Mutations in a minibinder against a CesD/SycD/LcrH family chaperone

The site on this target, a CesD/SycD/LcrH family type III secretion system chaperone from Enterobacterales, poses a mixed chemical problem. Its helices expose aromatic and aliphatic side chains beside charged and polar ones, so a binder must cover a greasy surface while accommodating the charges around it. The starting binder has 63 residues and meets the site with two helices and their adjoining loops. All structures and effects described here are a structural model's predictions, plausible but untested by experiment.

Target sequence: MLENSFDYQNASDSELFEYFLARGGSLRMMSNVDDKDLQSIESYASQLFASGDFSAARNLYLMLCTLDHWNIEYLLAQGLCHQRLKDHGQAIGCFTRAASLKIDDPRSAFFTAISLRYMGCEEQAVKALNAVTMWCGAQPQYQEIKGSAQRMLASYKEEIS

Starting binder: MRLISLVLLLKPFFNDPEQLIEFAEFLPENYDDDDDEDVEELREFIKELRKALDDDEDFDDFF

Predicted structure:
């Protein structure tokens, strides 16, 4: 009989996956999940996130990342869950993996900068924010993120006084 | 059976049996009329899960 003492909040992705398999999950069950099923899981995870249940949302996004390793949106969402849980190291881990999937996507660097700011890592946060502004460029879809990054950069320069 | 299998797959990711059942109750909203048989099977399964949870018996027997 398996113990129910598993600590979901402190477990690595590998530990959560192995825990899933040990409790009767199977690769066959995972392979039977179609796109509509993925949509349903993500929709519920999004509602949990909106309601502030970041631990449950994080668990579901971990499952989604396991089922679709190449989906940057699930990985960014998982990182945001970690960020809201104040697990900034794990959040940055997720954002770093997301950057590997799409190197010039400014969202990964922007979310990383937020976590670095909460951690007090000013030099690293500034580097990430500068990368965000460069990668956003003039692209219309990224102008809100670019503006936010520029305001954060400005706040660091004002701190000198 | 397919939607029931989906709920069983996600059990380890919920710490609270009530939240798992709430997910199962949410699930039909994302499926159309072509899935009516799967949805009906799920609704019967949900009734069994709620009965098991209320009786504080063998909830894990479904897994």
């Amino acid at each position: 009989m398996l113990e129910n003492s598993f600590d979901y909040q402190n477990a690595s992705d590998s530990e959560l996956f192995e825990y899933f398999l040990a409790r009767g999950g199977s690769l066959r069950m995972m392979s039977n999940v179609d796109d509509k099923d993925l949509q349903s899981i993500e929709s519920y995870a999004s509602q949990l996130f909106a309601s502030g249940d970041f631990s449950a949302a994080r668990n579901l996004y971990l499952m989604l990342c396991t089922l679709d390793h190449w989906n940057i949106e699930y990985l960014l969402a998982q990182g945001l869950c970690h960020q809201r849980l104040k697990d900034h190291g794990q959040a940055i881990g997720c954002f770093t993996r997301a950057a590997s999937l799409k190197i010039d996507d400014p969202r990964s660097a922007f979310f990383t900068a937020i976590s670095l700011r909460y951690m007090g890592c000013e030099e690293q946060a500034v580097k990430a924010l500068n990368a965000v502004t460069m990668w956003c460029g003039a692209q219309p879809q990224y102008q809100e993120i670019k503006g936010s990054a520029q305001r954060m950069l400005a706040s660091y320069k004002e701190e000198i006084s | 059976m397919r939607l029931i299998s989906l709920v069983l797959l996600l059990k380890p990711f919920f710490n609270d049996p009530e939240q798992l059942i709430e997910f199962a109750e949410f699930l039909p909203e994302n499926y159309d009329d072509d899935d009516d048989e799967d949805v009906e099977e799920l609704r019967e399964f949900i009734k069994e899960l709620r009965k098991a949870l209320d009786d504080d018996e063998d909830f894990d027997d479904f897994f």

Variant 1. The binder mutations are L8->F + L10->K + F14->L. In the first helix, L8 grazes target M29 and L10 rests against target I41 and M63, while F14, in the following loop, lies on target Y44 and L60. The variant is predicted to bind worse than the starting design, and has no reliable pose. Placing a charge against nonpolar residues and removing an aromatic ring are both plausible costs, but their effects cannot be separated.

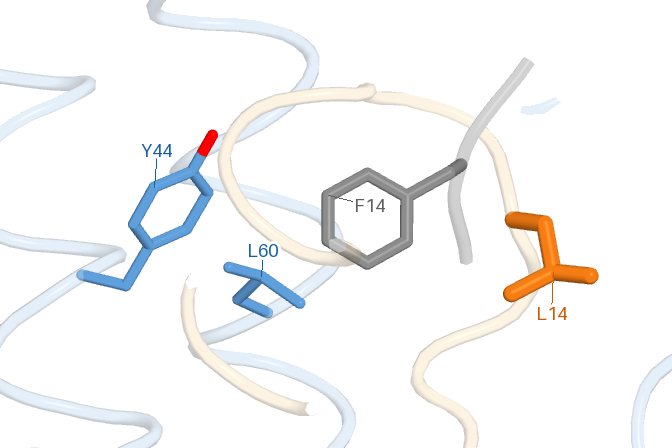
F14->L beside target Y44 and L60, with the old side chain in gray, the new one in orange and target residues in blue. The close-ups each come from a single predicted structure, whose polar contacts are dashed; the discussion ignores those that don't recur across predictions.

Variant 2. F23->V changes a residue in the binder's second helix that packs against target I41 and Y44. The mutation is expected to reduce affinity. The model finds no dependable placement, but valine is probably too short to fill the space that the ring occupies.

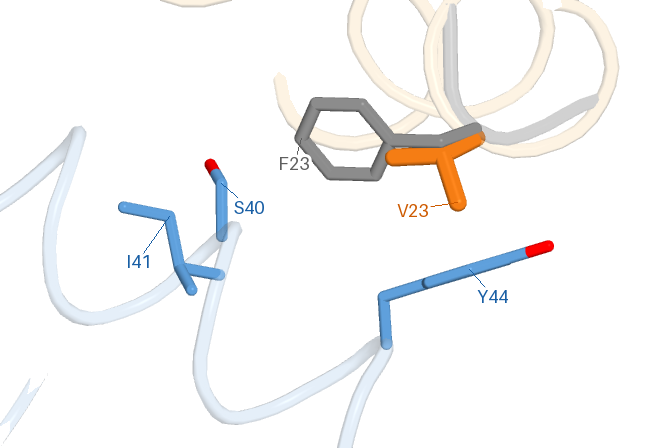
F23->V with target S40, I41 and Y44.

Variant 3. F23->G removes the same side chain from target I41 and Y44 altogether. This too is predicted to weaken binding, and the pose is uncertain. Glycine offers nothing to pack with and may also loosen the helix.

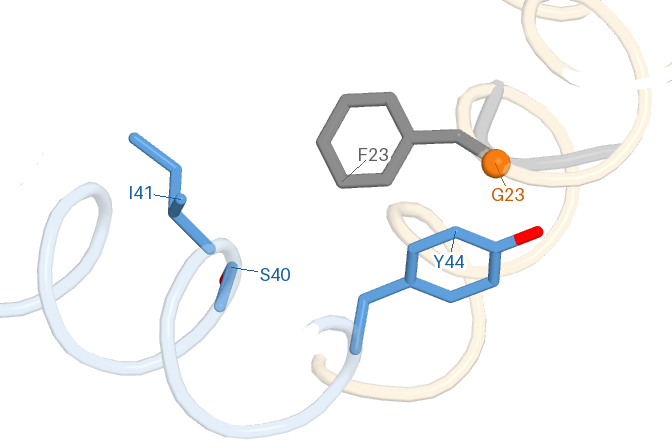
F23->G near target S40, I41 and Y44.

Variant 4. L10->P replaces the binder leucine that contacts target I41 and M63. The resulting design is predicted to bind worse, with no well-defined complex. Proline lacks a backbone amide hydrogen and likely distorts the first helix.

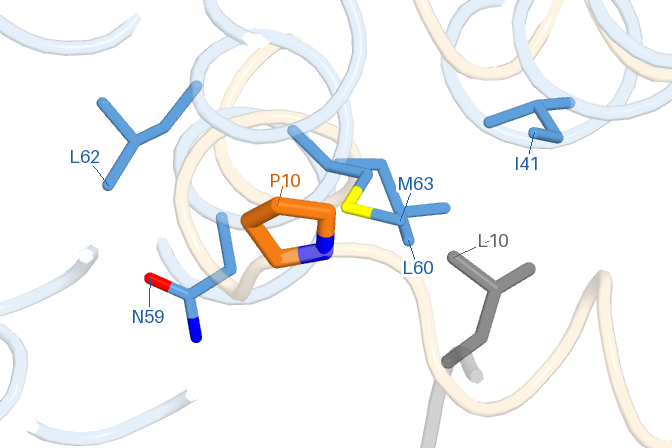
L10->P among target I41, N59, L60, L62 and M63.

Variant 5. R2->Y alters the binder's N-terminal loop, where arginine forms salt bridges with target D34 and D37. The change is expected to reduce affinity. No pose is reliable enough to show new contacts, though a neutral tyrosine presumably cannot replace the attraction to these acidic residues.

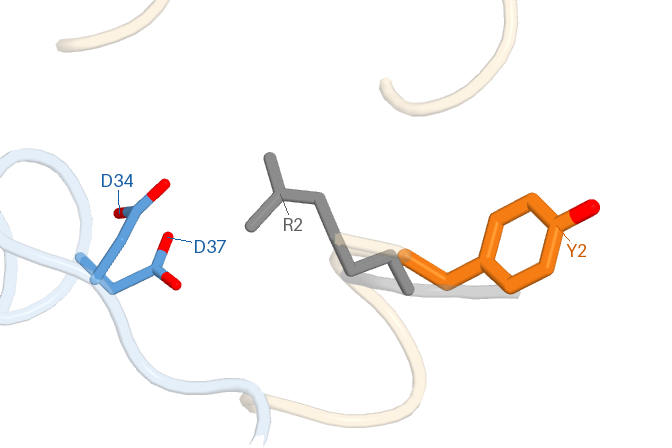
R2->Y beside target D34 and D37.

Variant 6. F14->D puts an aspartate where the binder's ring meets target Y44 and L60. Binding is predicted to weaken, and the model cannot place the binder with confidence. The likely costs are lost ring packing and a carboxylate poorly suited to a nonpolar patch.

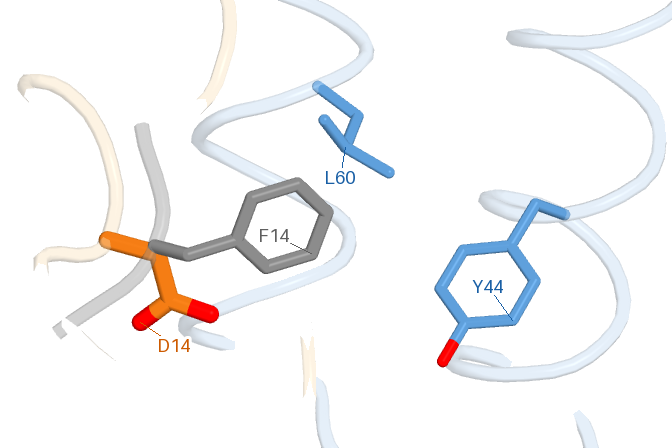
F14->D with target Y44 and L60.

Variant 7. F23->W enlarges the binder ring that sits on target I41 and Y44. The variant is predicted to bind worse and yields no trustworthy pose. Taken with valine and glycine, this suggests a space that fits phenylalanine closely, where aromatic character alone is not enough.

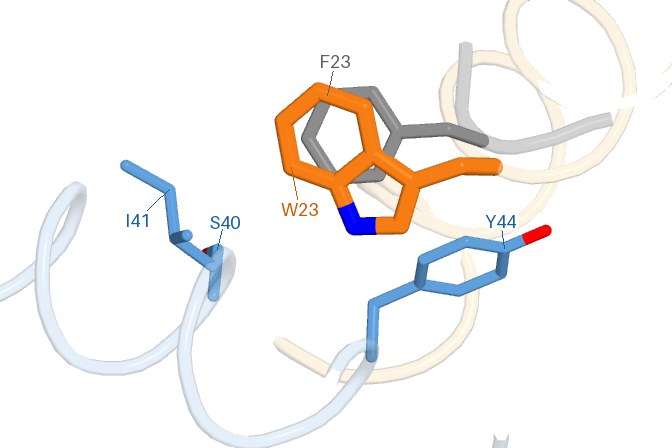
F23->W near target S40, I41 and Y44.

Variant 8. N15->V changes a residue in the loop between the binder's helices that only brushes target Y8. The mutation is expected to enhance affinity greatly, and this becomes the best design so far. V15 lies at the edge of contact with target Y8, F20, R23 and N59. Elsewhere, binder M1 gains packing on target N32 and V33 and a backbone hydrogen bond to D37. Binder R2 loses its salt bridge to target D37, and binder L9 and N30 lose contact with target F20 and S40, respectively. Valine's own faint contacts do not explain the gain, which may come from a shift in how the whole binder sits.

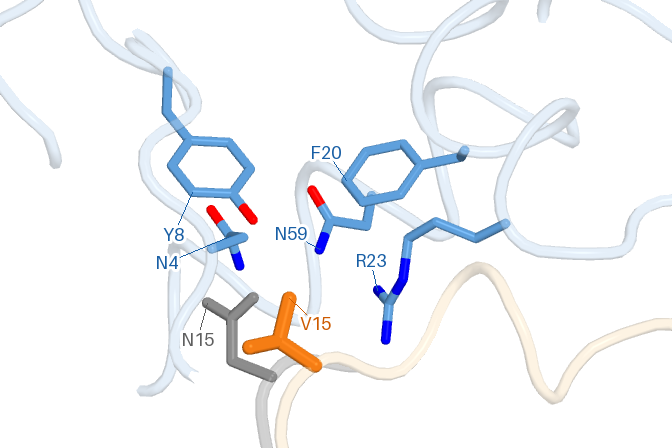
N15->V with target N4, Y8, F20, R23 and N59.

Variant 9. F14->Y adds a hydroxyl to the binder residue that packs on target Y44 and L60 and now also makes a backbone hydrogen bond to target R23. It is predicted to bind far worse than the best design so far. No reliable pose emerges, but the hydroxyl may find neither room nor a polar partner. Leucine, aspartate and tyrosine all appear in poorer variants, which suggests that both the shape and the nonpolar character of phenylalanine matter here.

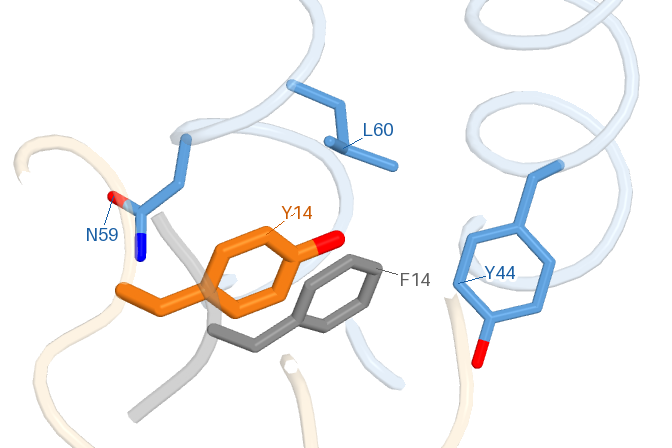
F14->Y beside target Y44, N59 and L60.

Variant 10. L10->V shortens the binder side chain that faces target I41 and M63. This is predicted to strengthen binding, and it joins V15 in the best design so far. V10 keeps both partners. Binder Q19 gains a backbone hydrogen bond with target Y44, and binder F23 settles against target I41, while binder M1 loses target N32 and binder F13 loses its backbone hydrogen bond to target N59. A smaller nonpolar residue may let the second helix seat better, without the charge of lysine or the backbone disruption of proline.

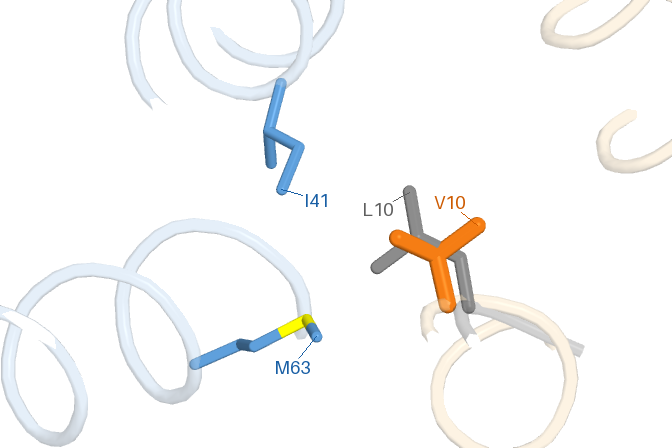
L10->V with target I41 and M63.

Variant 11. The binder mutations are L9->F + V15->D + Y31->R. L9 packs on target M29, M30 and M63, and V15 makes only glancing contacts. Y31, just past the second helix, lies against target K36 and D37 and hydrogen-bonds to D37. The combination is expected to enhance affinity, so all three mutations carry forward into the best design so far. F9 keeps the methionine contacts and also reaches target F20, V33 and L67. D15 forms a salt bridge with target R23 and a hydrogen bond with N59. R31 forms a salt bridge with target D37 and a hydrogen bond with S40, although it sits near the like charge of K36. Binder F13 also gains packing on target Y19 and R23 while losing F17. Fuller hydrophobic packing and complementary charges could both contribute, and no mutation can be credited alone.

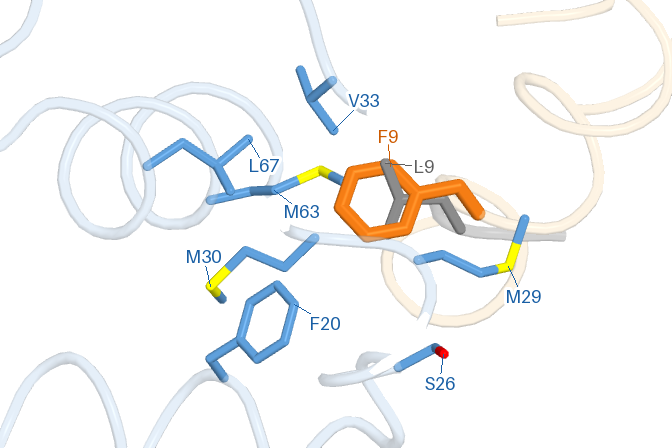
L9->F among target F20, S26, M29, M30, V33, M63 and L67.

Variant 12. F14->M + F26->Y + R31->I alters three parts of the binder. F14 covers target Y44 and L60, F26 lies along target S43, Y44 and Q47, and R31 bonds to target D37 and S40. Together the mutations are predicted to weaken binding sharply, leaving no dependable pose. Methionine lacks the flat ring of F14, isoleucine cannot make the polar bonds of R31, and tyrosine adds a hydroxyl, but the share of each is unknown.

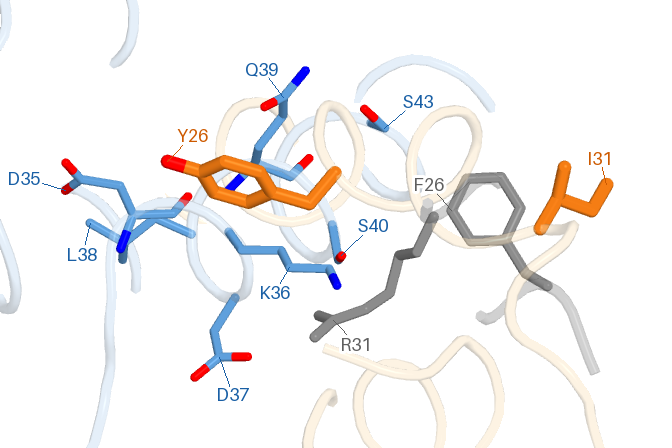
R31->I and F26->Y along target residues D35 to S40 and S43.

Variant 13. In F9->Y + F23->Y + F26->V, binder F9 starts among target F20, V33, L67 and the methionines, F23 on I41 and Y44, and F26 on S43, Y44 and Q47. The variant is predicted to bind much worse. Y9 loses target F20 and M29, and V26 makes no lasting contact. Y23 keeps its packing and adds a hydrogen bond to target S40, while binder L6 and F13 lose target I41 and Y19, respectively. The lost packing probably outweighs the new bond, though no single mutation is isolated.

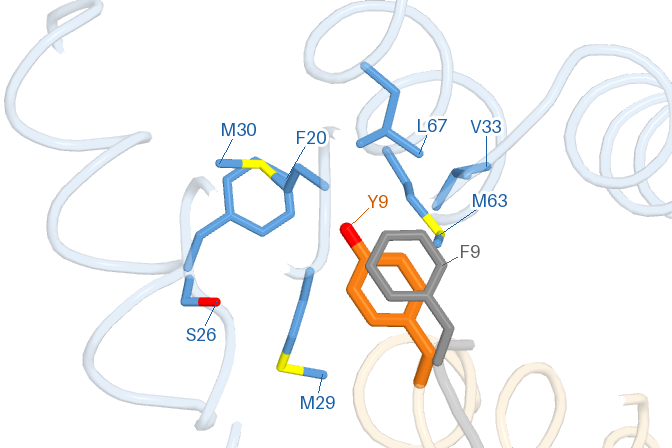
F9->Y with target F20, S26, M29, M30, V33, M63 and L67.

Variant 14. S5->E changes a residue in the binder's first helix that skims target M29. Predicted affinity is essentially unchanged, and the mutation is not kept. E5 likewise only skims M29, so its charge probably stays exposed to solvent.

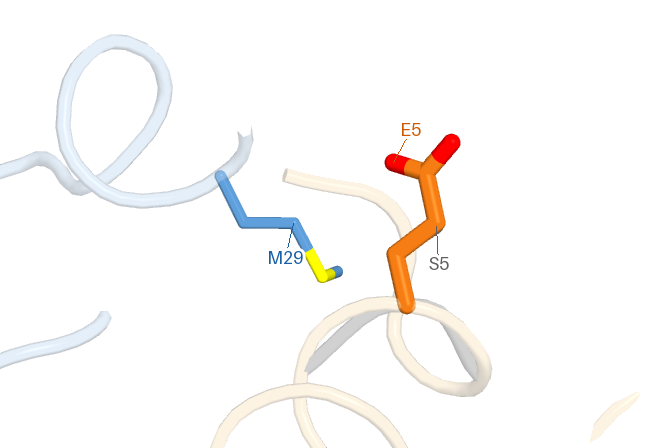
S5->E near target M29.

Variant 15. L27->R replaces a residue in the binder's second helix that lightly touches target S40. It is expected to reduce affinity greatly. R27 finds no consistent partner on the target. Binder P28 now packs on target S40 and binder N30 hydrogen-bonds to target Q39 and the backbone of K36, but binder M1 loses target N32 and D37, and binder L6 loses I41. These shifts suggest that leucine supports the binder's own packing or orientation, which a long charged side chain disturbs.

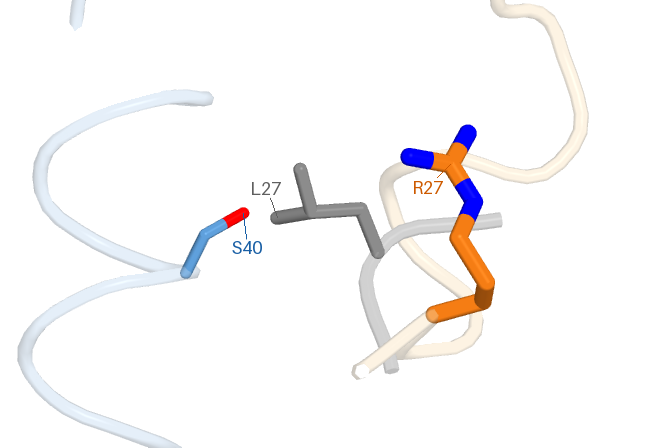
L27->R beside target S40.

Variant 16. The binder mutations are M1->Q + L8->V + P12->E. M1 packs on target N32 and V33 and makes a backbone hydrogen bond to D37, L8 grazes target M29, and P12 rests on target G24 with a backbone hydrogen bond to R23. This set is predicted to bind worse. None of the new residues holds a stable contact, and binder L6, F9 and F13 lose target I41, F20 and Y19, respectively. The first helix appears less well seated, though the responsible mutation cannot be singled out.

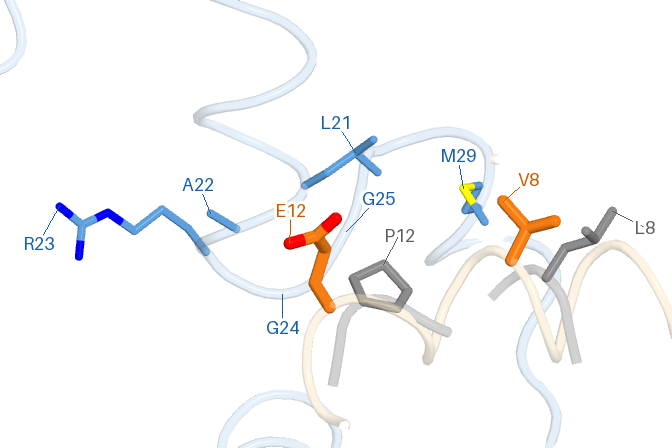
P12->E and L8->V with target residues L21 to G25 and M29.

The best design overall is variant 11, which differs from the start by L9->F + L10->V + N15->D + Y31->R. It is predicted to bind far better than the starting design, and its interface is modelled with confidence.

Final binder: MRLISLVLFVKPFFDDPEQLIEFAEFLPENRDDDDDEDVEELREFIKELRKALDDDEDFDDFF

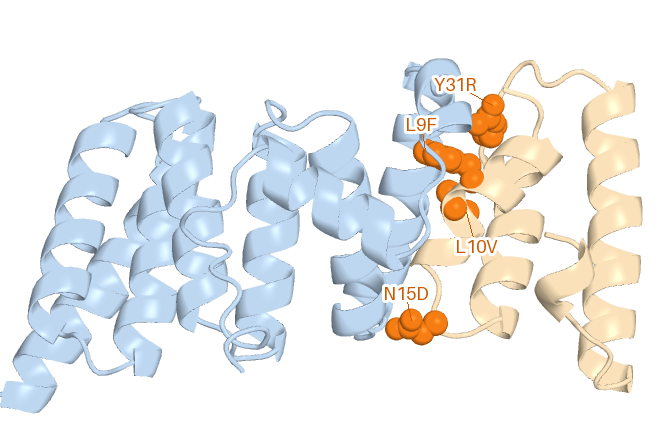
The final complex, with the target in pale blue, the binder in pale orange and side chains that differ from the start as orange spheres.

For this target, the predictions favor a nonpolar center with matched charges at its edges. Binder F9 and F13 cover the surface around target F20 and M63, with F9 reaching M29, M30, V33 and L67, and a compact valine at position 10 suits target I41 and M63. Binder F14, F23 and F26 surround target Y44. Phenylalanine is best supported at positions 14 and 23, while the evidence at 9 and 26 comes only from combined mutations.

At the edges, the favored design pairs an acidic residue at binder position 15 with target R23 and a basic one at 31 with target D37, although neither pairing is tested alone. It also keeps M1, R2, P12 and L27, whereas position 5 tolerates glutamate. The predictions argue against charge or an added hydroxyl in the nonpolar center, proline at position 10, a smaller or larger residue at 23, and arginine at 27.